Q: The target is a bacterial NadR/Ttd14 AAA domain-containing protein.

Target sequence: MLDKINKRVVLAGGPSTGKTSIINKLKSKNFCCFDEAAREILDKFKLKGLEFKNDPYEISNEIFIKRDIDYNKANLLKCKKNVVFYDRGIHEITAYLNSINMSSDYWNNLPKKYIYDLIFIFNPWEEIYTKDENRIENFSDAKKISPFIHRVYEESGINLIEVPNIGINERINFILKNT

Starting nanobody: QVQLQESGGGLVAAGGSLRLSCAASGNTSGIILIGWYRQAPGKERELVASIHRRDLAYYADSVKGRFTISRDNAKNTVYLAMASLKPEDTAVYYCAAWDLDNDYFSLTDPRSYNYWGQGTQVTVSS

Here is the predicted structure of the unmutated complex.
Amino acid sequence: MLDKINKRVVLAGGPSTGKTSIINKLKSKNFCCFDEAAREILDKFKLKGLEFKNDPYEISNEIFIKRDIDYNKANLLKCKKNVVFYDRGIHEITAYLNSINMSSDYWNNLPKKYIYDLIFIFNPWEEIYTKDENRIENFSDAKKISPFIHRVYEESGINLIEVPNIGINERINFILKNT
Amino acid sequence: QVQLQESGGGLVAAGGSLRLSCAASGNTSGIILIGWYRQAPGKERELVASIHRRDLAYYADSVKGRFTISRDNAKNTVYLAMASLKPEDTAVYYCAAWDLDNDYFSLTDPRSYNYWGQGTQVTVSS
């Protein structure tokens, strides 16, 4: 049964929350991990003079394609402990669009076709928040989006666990214990 | 293995219309995207349009509003409806597919796609 289906585990939450450090640590422990899709795509659009707030649907389409590929790749991998970790999930595209009043029937219904097994929520934590030039968010924006992220996953009925604001090694242990 | 076969190319007057077809056969269950690239003489291949299996479509700026990509799952066929054709649209049009066996994805990089058709010529006369 070990190679039957990989458990899909999402690390959800706002930007620059230490999730990258967590993902890198999980990789160093030989876990299957999929990196954040948005940074490279946002960088590409910024170089073209497009801001995410000005063209959110086009950018969301590209982020979705990458996250859909990663979602489906989980069925093709032989992964340690039959688990795969995602740096954000498809549902967070809907959360972002809702947070800027760009909701649509398409984006509200699309996440229903995707089933993650477990969501770890990283809440805003001012001491570790870092403003990234290539991101359109800051700490205030991270706090704004957090309830929308909670809502899209709660409405999906997916098991949702909040990650405590503790040190990086303790967060890794918490995540692995609860996976 | 996936095989792609284009059809529907030809000669058409400026302002006219054509519909290209790309029939996919073989083990198509892993295909995420099918798209159309074109290559004019002396030019690099460029992405014209693509369609995701969830029906999300992409169009190059040069064809937005004139071209429509669609698919028929029952026939494993992708269509490119081309309207208001211009001489600048003259090129060989290639169908390409991106499959989950691939370790590298880039929407607009032709090196990212692992299956290609033989191409169909579209010529738009003045």
């Amino acid at each position: 049964m070990l190679d039957k289906i990989n458990k899909r585990v999402v690390l959800a939450g706002g930007p620059s929350t230490g999730k990258t450090s967590i993902i890198n640590k999980l990789k160093s422990k030989n876990f299957c991990c999929f990196d954040e899709a948005a940074r490279e795509i946002l960088d590409k659009f910024k170089l073209k003079g497009l801001e995410f707030k000005n063209d959110p649907y086009e950018i969301s389409n590209e982020i979705f394609i990458k996250r859909d590929i990663d979602y489906n790749k989980a069925n093709l991998l032989k992964c340690k402990k039959n688990v795969v970790f995602y740096d954000r999930g498809i549902h967070e595209i809907t959360a972002y669009l809702n947070s800027i009043n760009m909701s649509s029937d398409y984006w509200n219904n699309l996440p229903k076709k995707y089933i993650y097994d477990l969501i770890f929520i990283f809440n805003p934590w001012e001491e570790i928040y870092t403003k990234d030039e290539n991101r359109i968010e800051n700490f205030s924006d991270a706090k704004k989006i957090s309830p929308f992220i909670h809502r899209v996953y709660e409405e999906s009925g997916i098991n949702l666990i909040e990650v405590p604001n503790i040190g990086i090694n303790e967060r890794i242990n918490f995540i692995l214990k609860n996976t | 293995q996936v095989q792609l076969q284009e059809s529907g190319g030809g000669l058409v007057a400026a302002g006219g219309s054509l519909r290209l077809s790309c029939a996919a056969s073989g083990n198509t269950s892993g295909i995420i995207l099918i798209g159309w690239y074109r290559q004019a003489p002396g030019k690099e291949r460029e992405l014209v349009a693509s369609i995701h299996r969830r029906d999300l479509a992409y169009y190059a700026d040069s064809v937005k509003g004139r071209f429509t990509i669609s698919r028929d799952n029952a026939k494993n066929t992708v269509y490119l409806a081309m309207a208001s054709l211009k001489p600048e649209d003259t090129a060989v049009y290639y169908c390409a597919a991106w499959d989950l066996d691939n370790d590298y994805f880039s929407l607009t990089d032709p090196r990212s796609y692992n299956y290609w058709g033989q191409g169909t010529q579209v010529t738009v006369s003045s």

A: All structures here, and all verdicts on whether binding rises, falls or holds, are computed rather than measured.

Q: Numbering each chain sequentially, what does R54→G + L100→S do to the nanobody?

A: It ranks far worse than the start. R54 lay against target F64 and K113 and hydrogen-bonded to Y114, while L100 met target I69, N72 and K73. The variant cannot be placed reliably, perhaps because such small residues leave both patches uncovered.

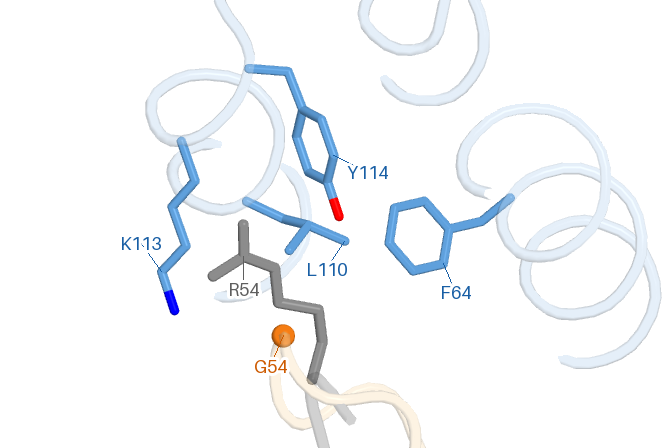
R54→G beside target F64, L110, K113 and Y114, with the old side chain gray, the new orange and target residues blue. The close-ups each come from a single predicted structure, whose polar contacts are dashed; the discussion ignores those that don't recur across predictions.

Q: What about N102→L + D103→E?

A: Predicted affinity decreases sharply. Both original residues held target K73, N102 by a backbone hydrogen bond and D103 by a salt bridge. Glutamate keeps the charge, but without a dependable model neither mutation can be singled out.

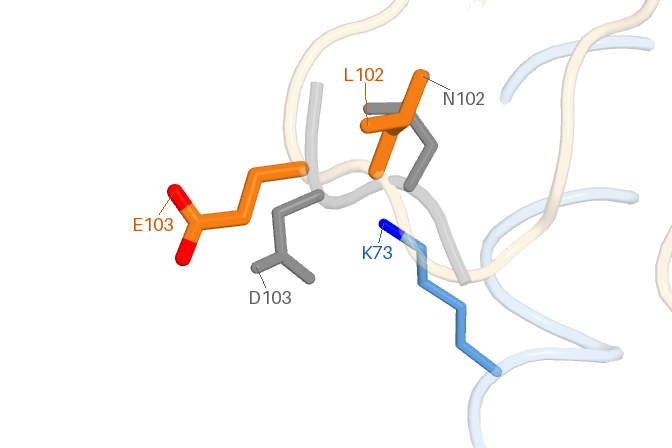
N102→L + D103→E beside target K73.

Q: And A57→V + S106→G?

A: This ranks better and becomes the running best. Binder position 57 has no stable target contact either way, while G106 now grazes target K44. Binder R54 gains contacts with target Y106 and L110, although backbone bonds to target K73 disappear. Glycine may let CDR3 settle differently, but the two mutations' effects are not separated.

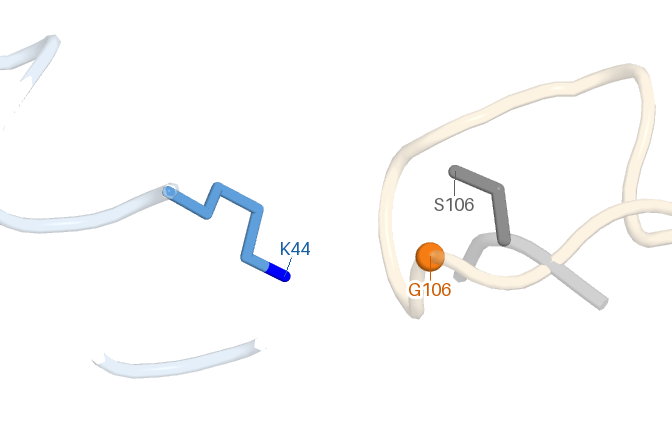
S106→G beside target K44.

Q: Building on that, how does R54→W + L56→Y fare?

A: It is far inferior by the score, with no trustworthy placement. In CDR2, R54 rested on target F64, L110 and K113, and L56 on target N61, F64 and Y106. Two bulky rings may overcrowd this patch.

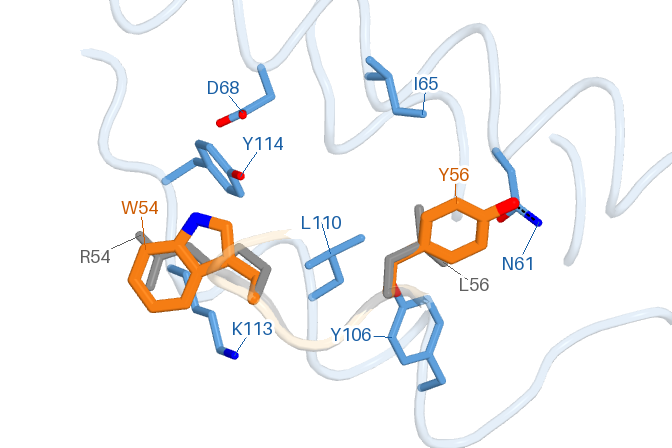
R54→W + L56→Y among target N61, Y106, L110, K113 and Y114.

Q: What happens with R53→N + R54→S?

A: The pair is predicted to weaken binding greatly. N53 loses arginine's salt bridge to target D68 and hydrogen bond to N72. S54 still meets target F64 and Y106, but no longer L110, K113 or Y114. Lost reach and charge are plausible causes.

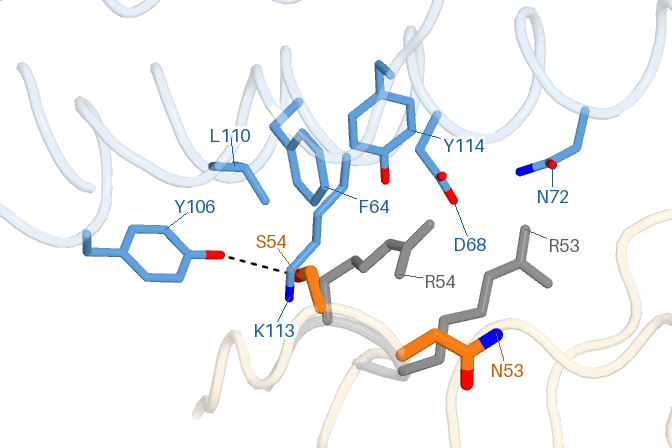
R53→N + R54→S near target F64, D68, N72, Y106 and Y114.

Q: And L100→T + F105→H?

A: It ranks far worse. L100 covered target I69, N72, K73 and L76, whereas T100 holds nothing consistently. F105 lay on target I41, I65, K66 and I69, whereas H105 merely brushes K44. The more polar pair probably covers this largely hydrophobic surface poorly.

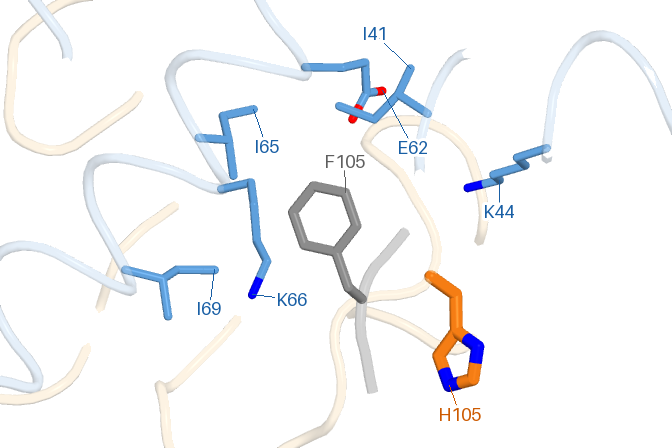
F105→H near target I41, K44, I65, K66 and I69.

Q: How about L56→P + W98→K?

A: Predicted affinity decreases steeply, and no reliable complex emerges. L56 sat against target N61, F64 and Y106, and W98 against target I65 and I69. Proline may distort CDR2, and lysine would bring a charge to two nonpolar side chains.

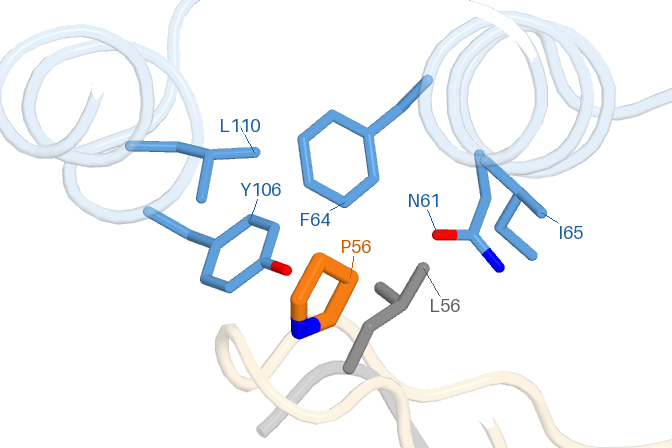
L56→P near target N61, F64 and Y106.

Q: What does W98→M do alone?

A: It is superior by the score and joins V57 and G106 in the running best. Methionine only skims target I65 and I69, but binder Y104 gains packing on target I41 and hydrogen bonds to K44 and E62, as binder F105 leaves target I41 and K66. A slimmer, flexible side chain may allow CDR3 to rearrange.

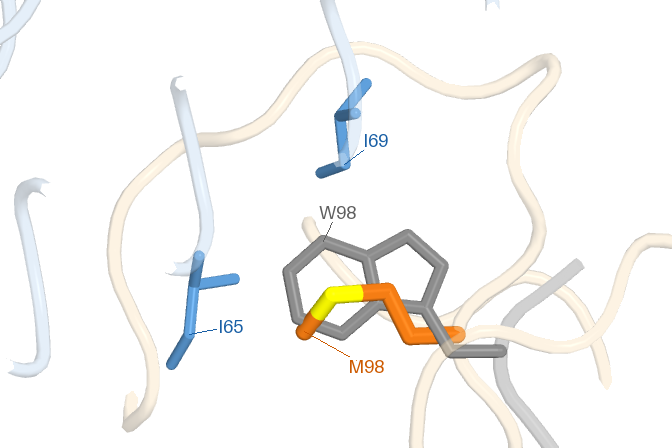
W98→M beside target I65 and I69.

Q: From there, what about L33→F?

A: It ranks worse. In CDR1, leucine lightly touched target I65, and phenylalanine presses more fully against it. However, binder D61 loses its salt bridge to target K53, and binder Y104 leaves target K66, suggesting that the ring shifts the fit elsewhere.

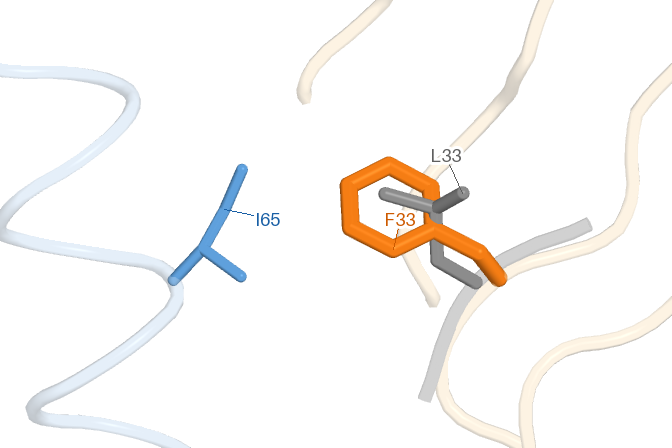
L33→F beside target I65.

Q: And H52→Y?

A: This is predicted to weaken binding. Tyrosine keeps histidine's contacts with target F64 and D68, including the D68 hydrogen bond, and adds I65 and I69. Its bulk may displace its neighbors, though: binder R53 loses target N72, and binder R54 loses its F64 packing and backbone bond to target Y106.

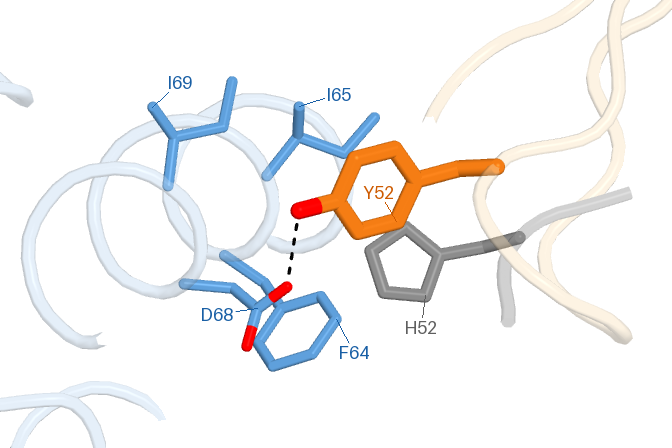
H52→Y among target F64, I65, D68 and I69.

Q: What comes of L33→W + L56→F?

A: The variant is far inferior by the score. W33 still only grazes target I65, while F56 keeps target F64 but trades N61 and Y106 for L110. Binder R53 loses its bonds to target D68 and N72, so the larger rings may push CDR2 out of position.

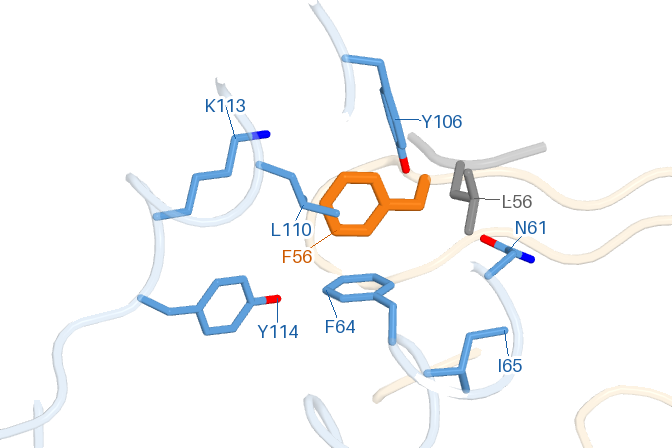
L56→F near target N61, F64, Y106 and L110.

Q: And R53→S + L56→I?

A: Predicted affinity decreases. I56 meets the same target residues as leucine, while S53 gives up the bonds to target D68 and N72. That points toward the lost arginine, although isoleucine's different branching could also matter.

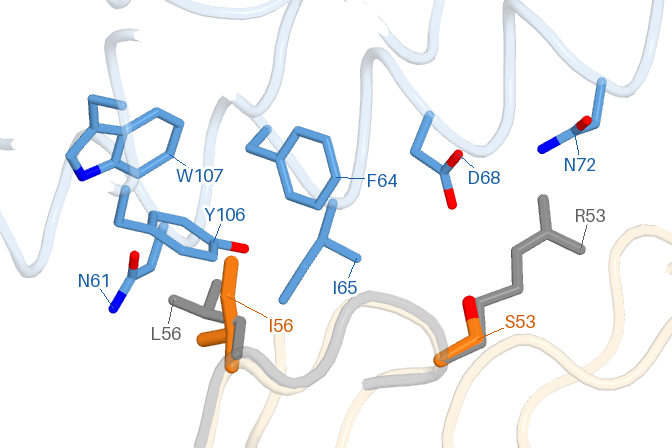
R53→S + L56→I near target N61, F64, D68, N72 and Y106.

Q: How does D101→L compare?

A: It ranks about the same, so the running best stands. Leucine rests against target L76, which aspartate hardly reached, but this extra hydrophobic contact brings no evident gain.

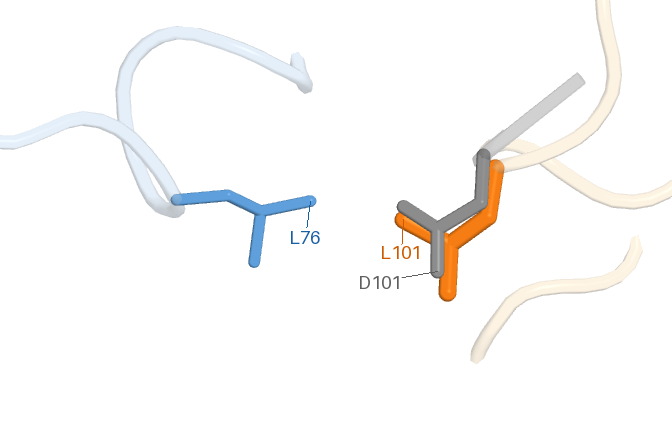
D101→L beside target L76.

Q: What about I32→A?

A: Predicted affinity is essentially unchanged, and I32 stays. Alanine loses the contact with target I69, while binder L33 and D101 settle against target I65 and L76 respectively, possibly compensating.

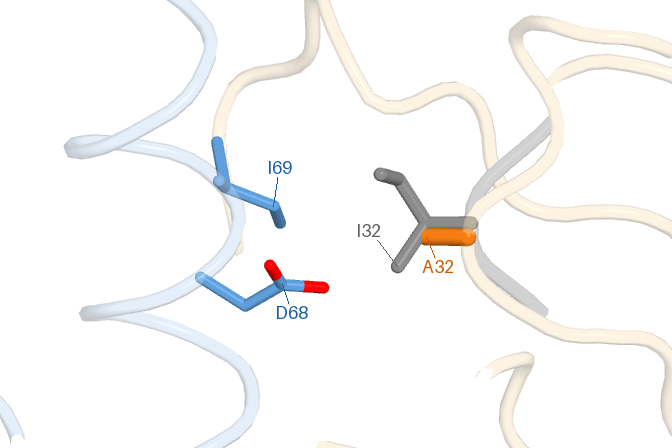
I32→A near target D68 and I69.

Q: And L100→F?

A: It is about level by the score and is not kept. Phenylalanine covers target I69, N72, K73 and L76 just as leucine does, suggesting that either hydrophobic side chain suits this stretch of helix.

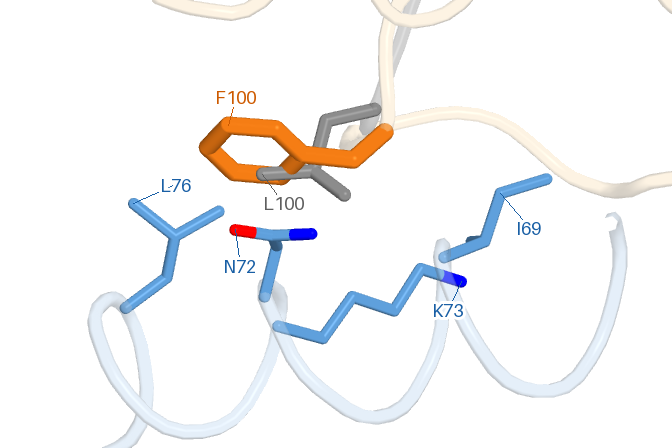
L100→F against target I69, N72, K73 and L76.

Q: What does R54→L + Y104→A do?

A: It is predicted to weaken binding substantially. L54 touches target K113 and Y114 but loses F64, L110 and arginine's hydrogen bonds. Y104 spanned target I41, I65, K66 and I69 and bonded to K44 and E62; alanine retains only K66. Either loss could account for the drop.

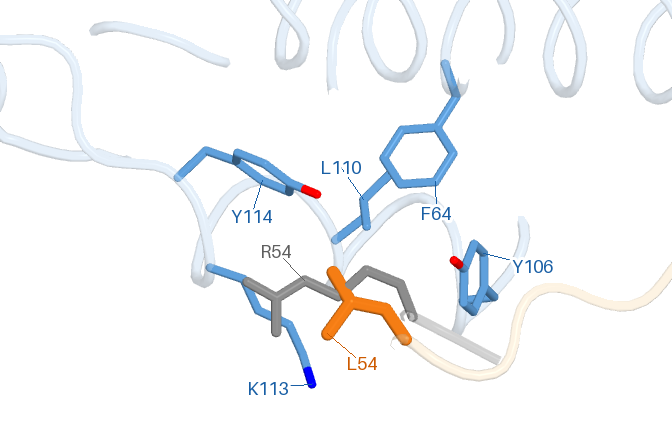
R54→L among target F64, Y106, L110, K113 and Y114.

Q: How about D101→R + Y104→R?

A: It ranks far worse, and its placement is uncertain. D101 only brushed target L76, but Y104 was extensively engaged. Losing that ring may hurt, as may adding positive charge near target K44, K66 and K73.

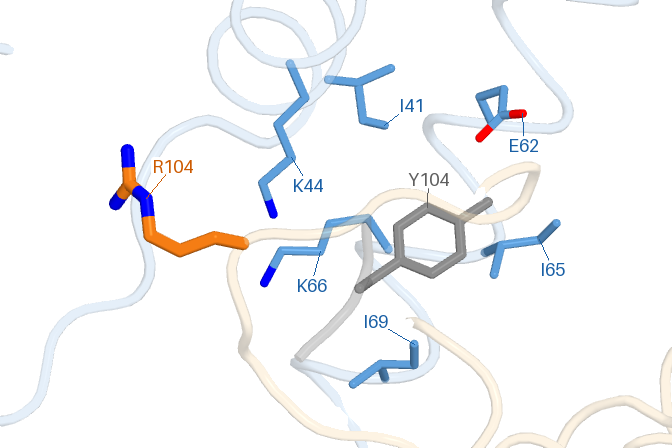
Y104→R laid onto the earlier design's pose, near target I41, K44, E62, I65, K66 and I69.

Q: And F105→Y?

A: The ranking hardly moves, so F105 stays. By now this ring only skims target K44 and K48, and tyrosine adds just a light touch on target F45. Its hydroxyl seems to have little to do there.

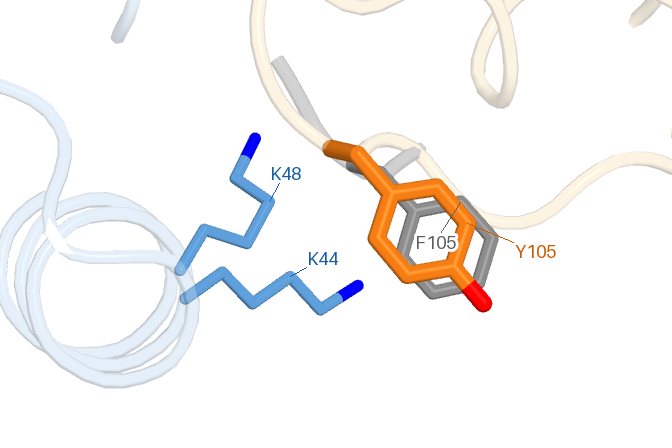
F105→Y near target K44 and K48.

Q: Which design is best overall?

A: The one carrying A57→V + W98→M + S106→G, which ranks far better than the start and has a confidently predicted interface.

Its sequence: QVQLQESGGGLVAAGGSLRLSCAASGNTSGIILIGWYRQAPGKERELVASIHRRDLVYYADSVKGRFTISRDNAKNTVYLAMASLKPEDTAVYYCAAMDLDNDYFGLTDPRSYNYWGQGTQVTVSS

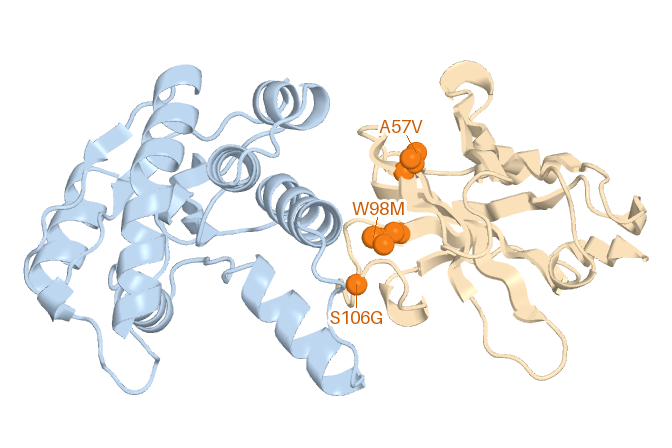
The whole final complex, with the target pale blue, the binder pale orange and side chains that differ from the start as orange spheres.

Q: So what does this target want from a binder?

A: The predictions favor hydrophobic cover of its helices, supported by polar bonds. In CDR2, that means a compact H52 hydrogen-bonding to target D68, a positive R53 reaching target D68 and N72, a long R54 spanning target F64 to Y114, and an aliphatic L56 against target F64 and Y106.

In CDR3, they favor leucine or phenylalanine at 100, and a tyrosine at 104 that covers target I41, I65 and I69 while bonding to E62. Methionine at 98 and the V57 and G106 pair appear to help indirectly. Binder L107 also meets target E62 and I65, and the binder's acidic D61 and D109 pair with target K53 and K48 respectively.

Binder positions 32, 101 and 105 tolerate the single mutations described. The predictions disfavor larger rings at binder 33 and 52, as well as variants that replace the CDR2 arginines or Y104 or make hydrophobic contacts polar, though the evidence for these latter changes comes only from paired mutations.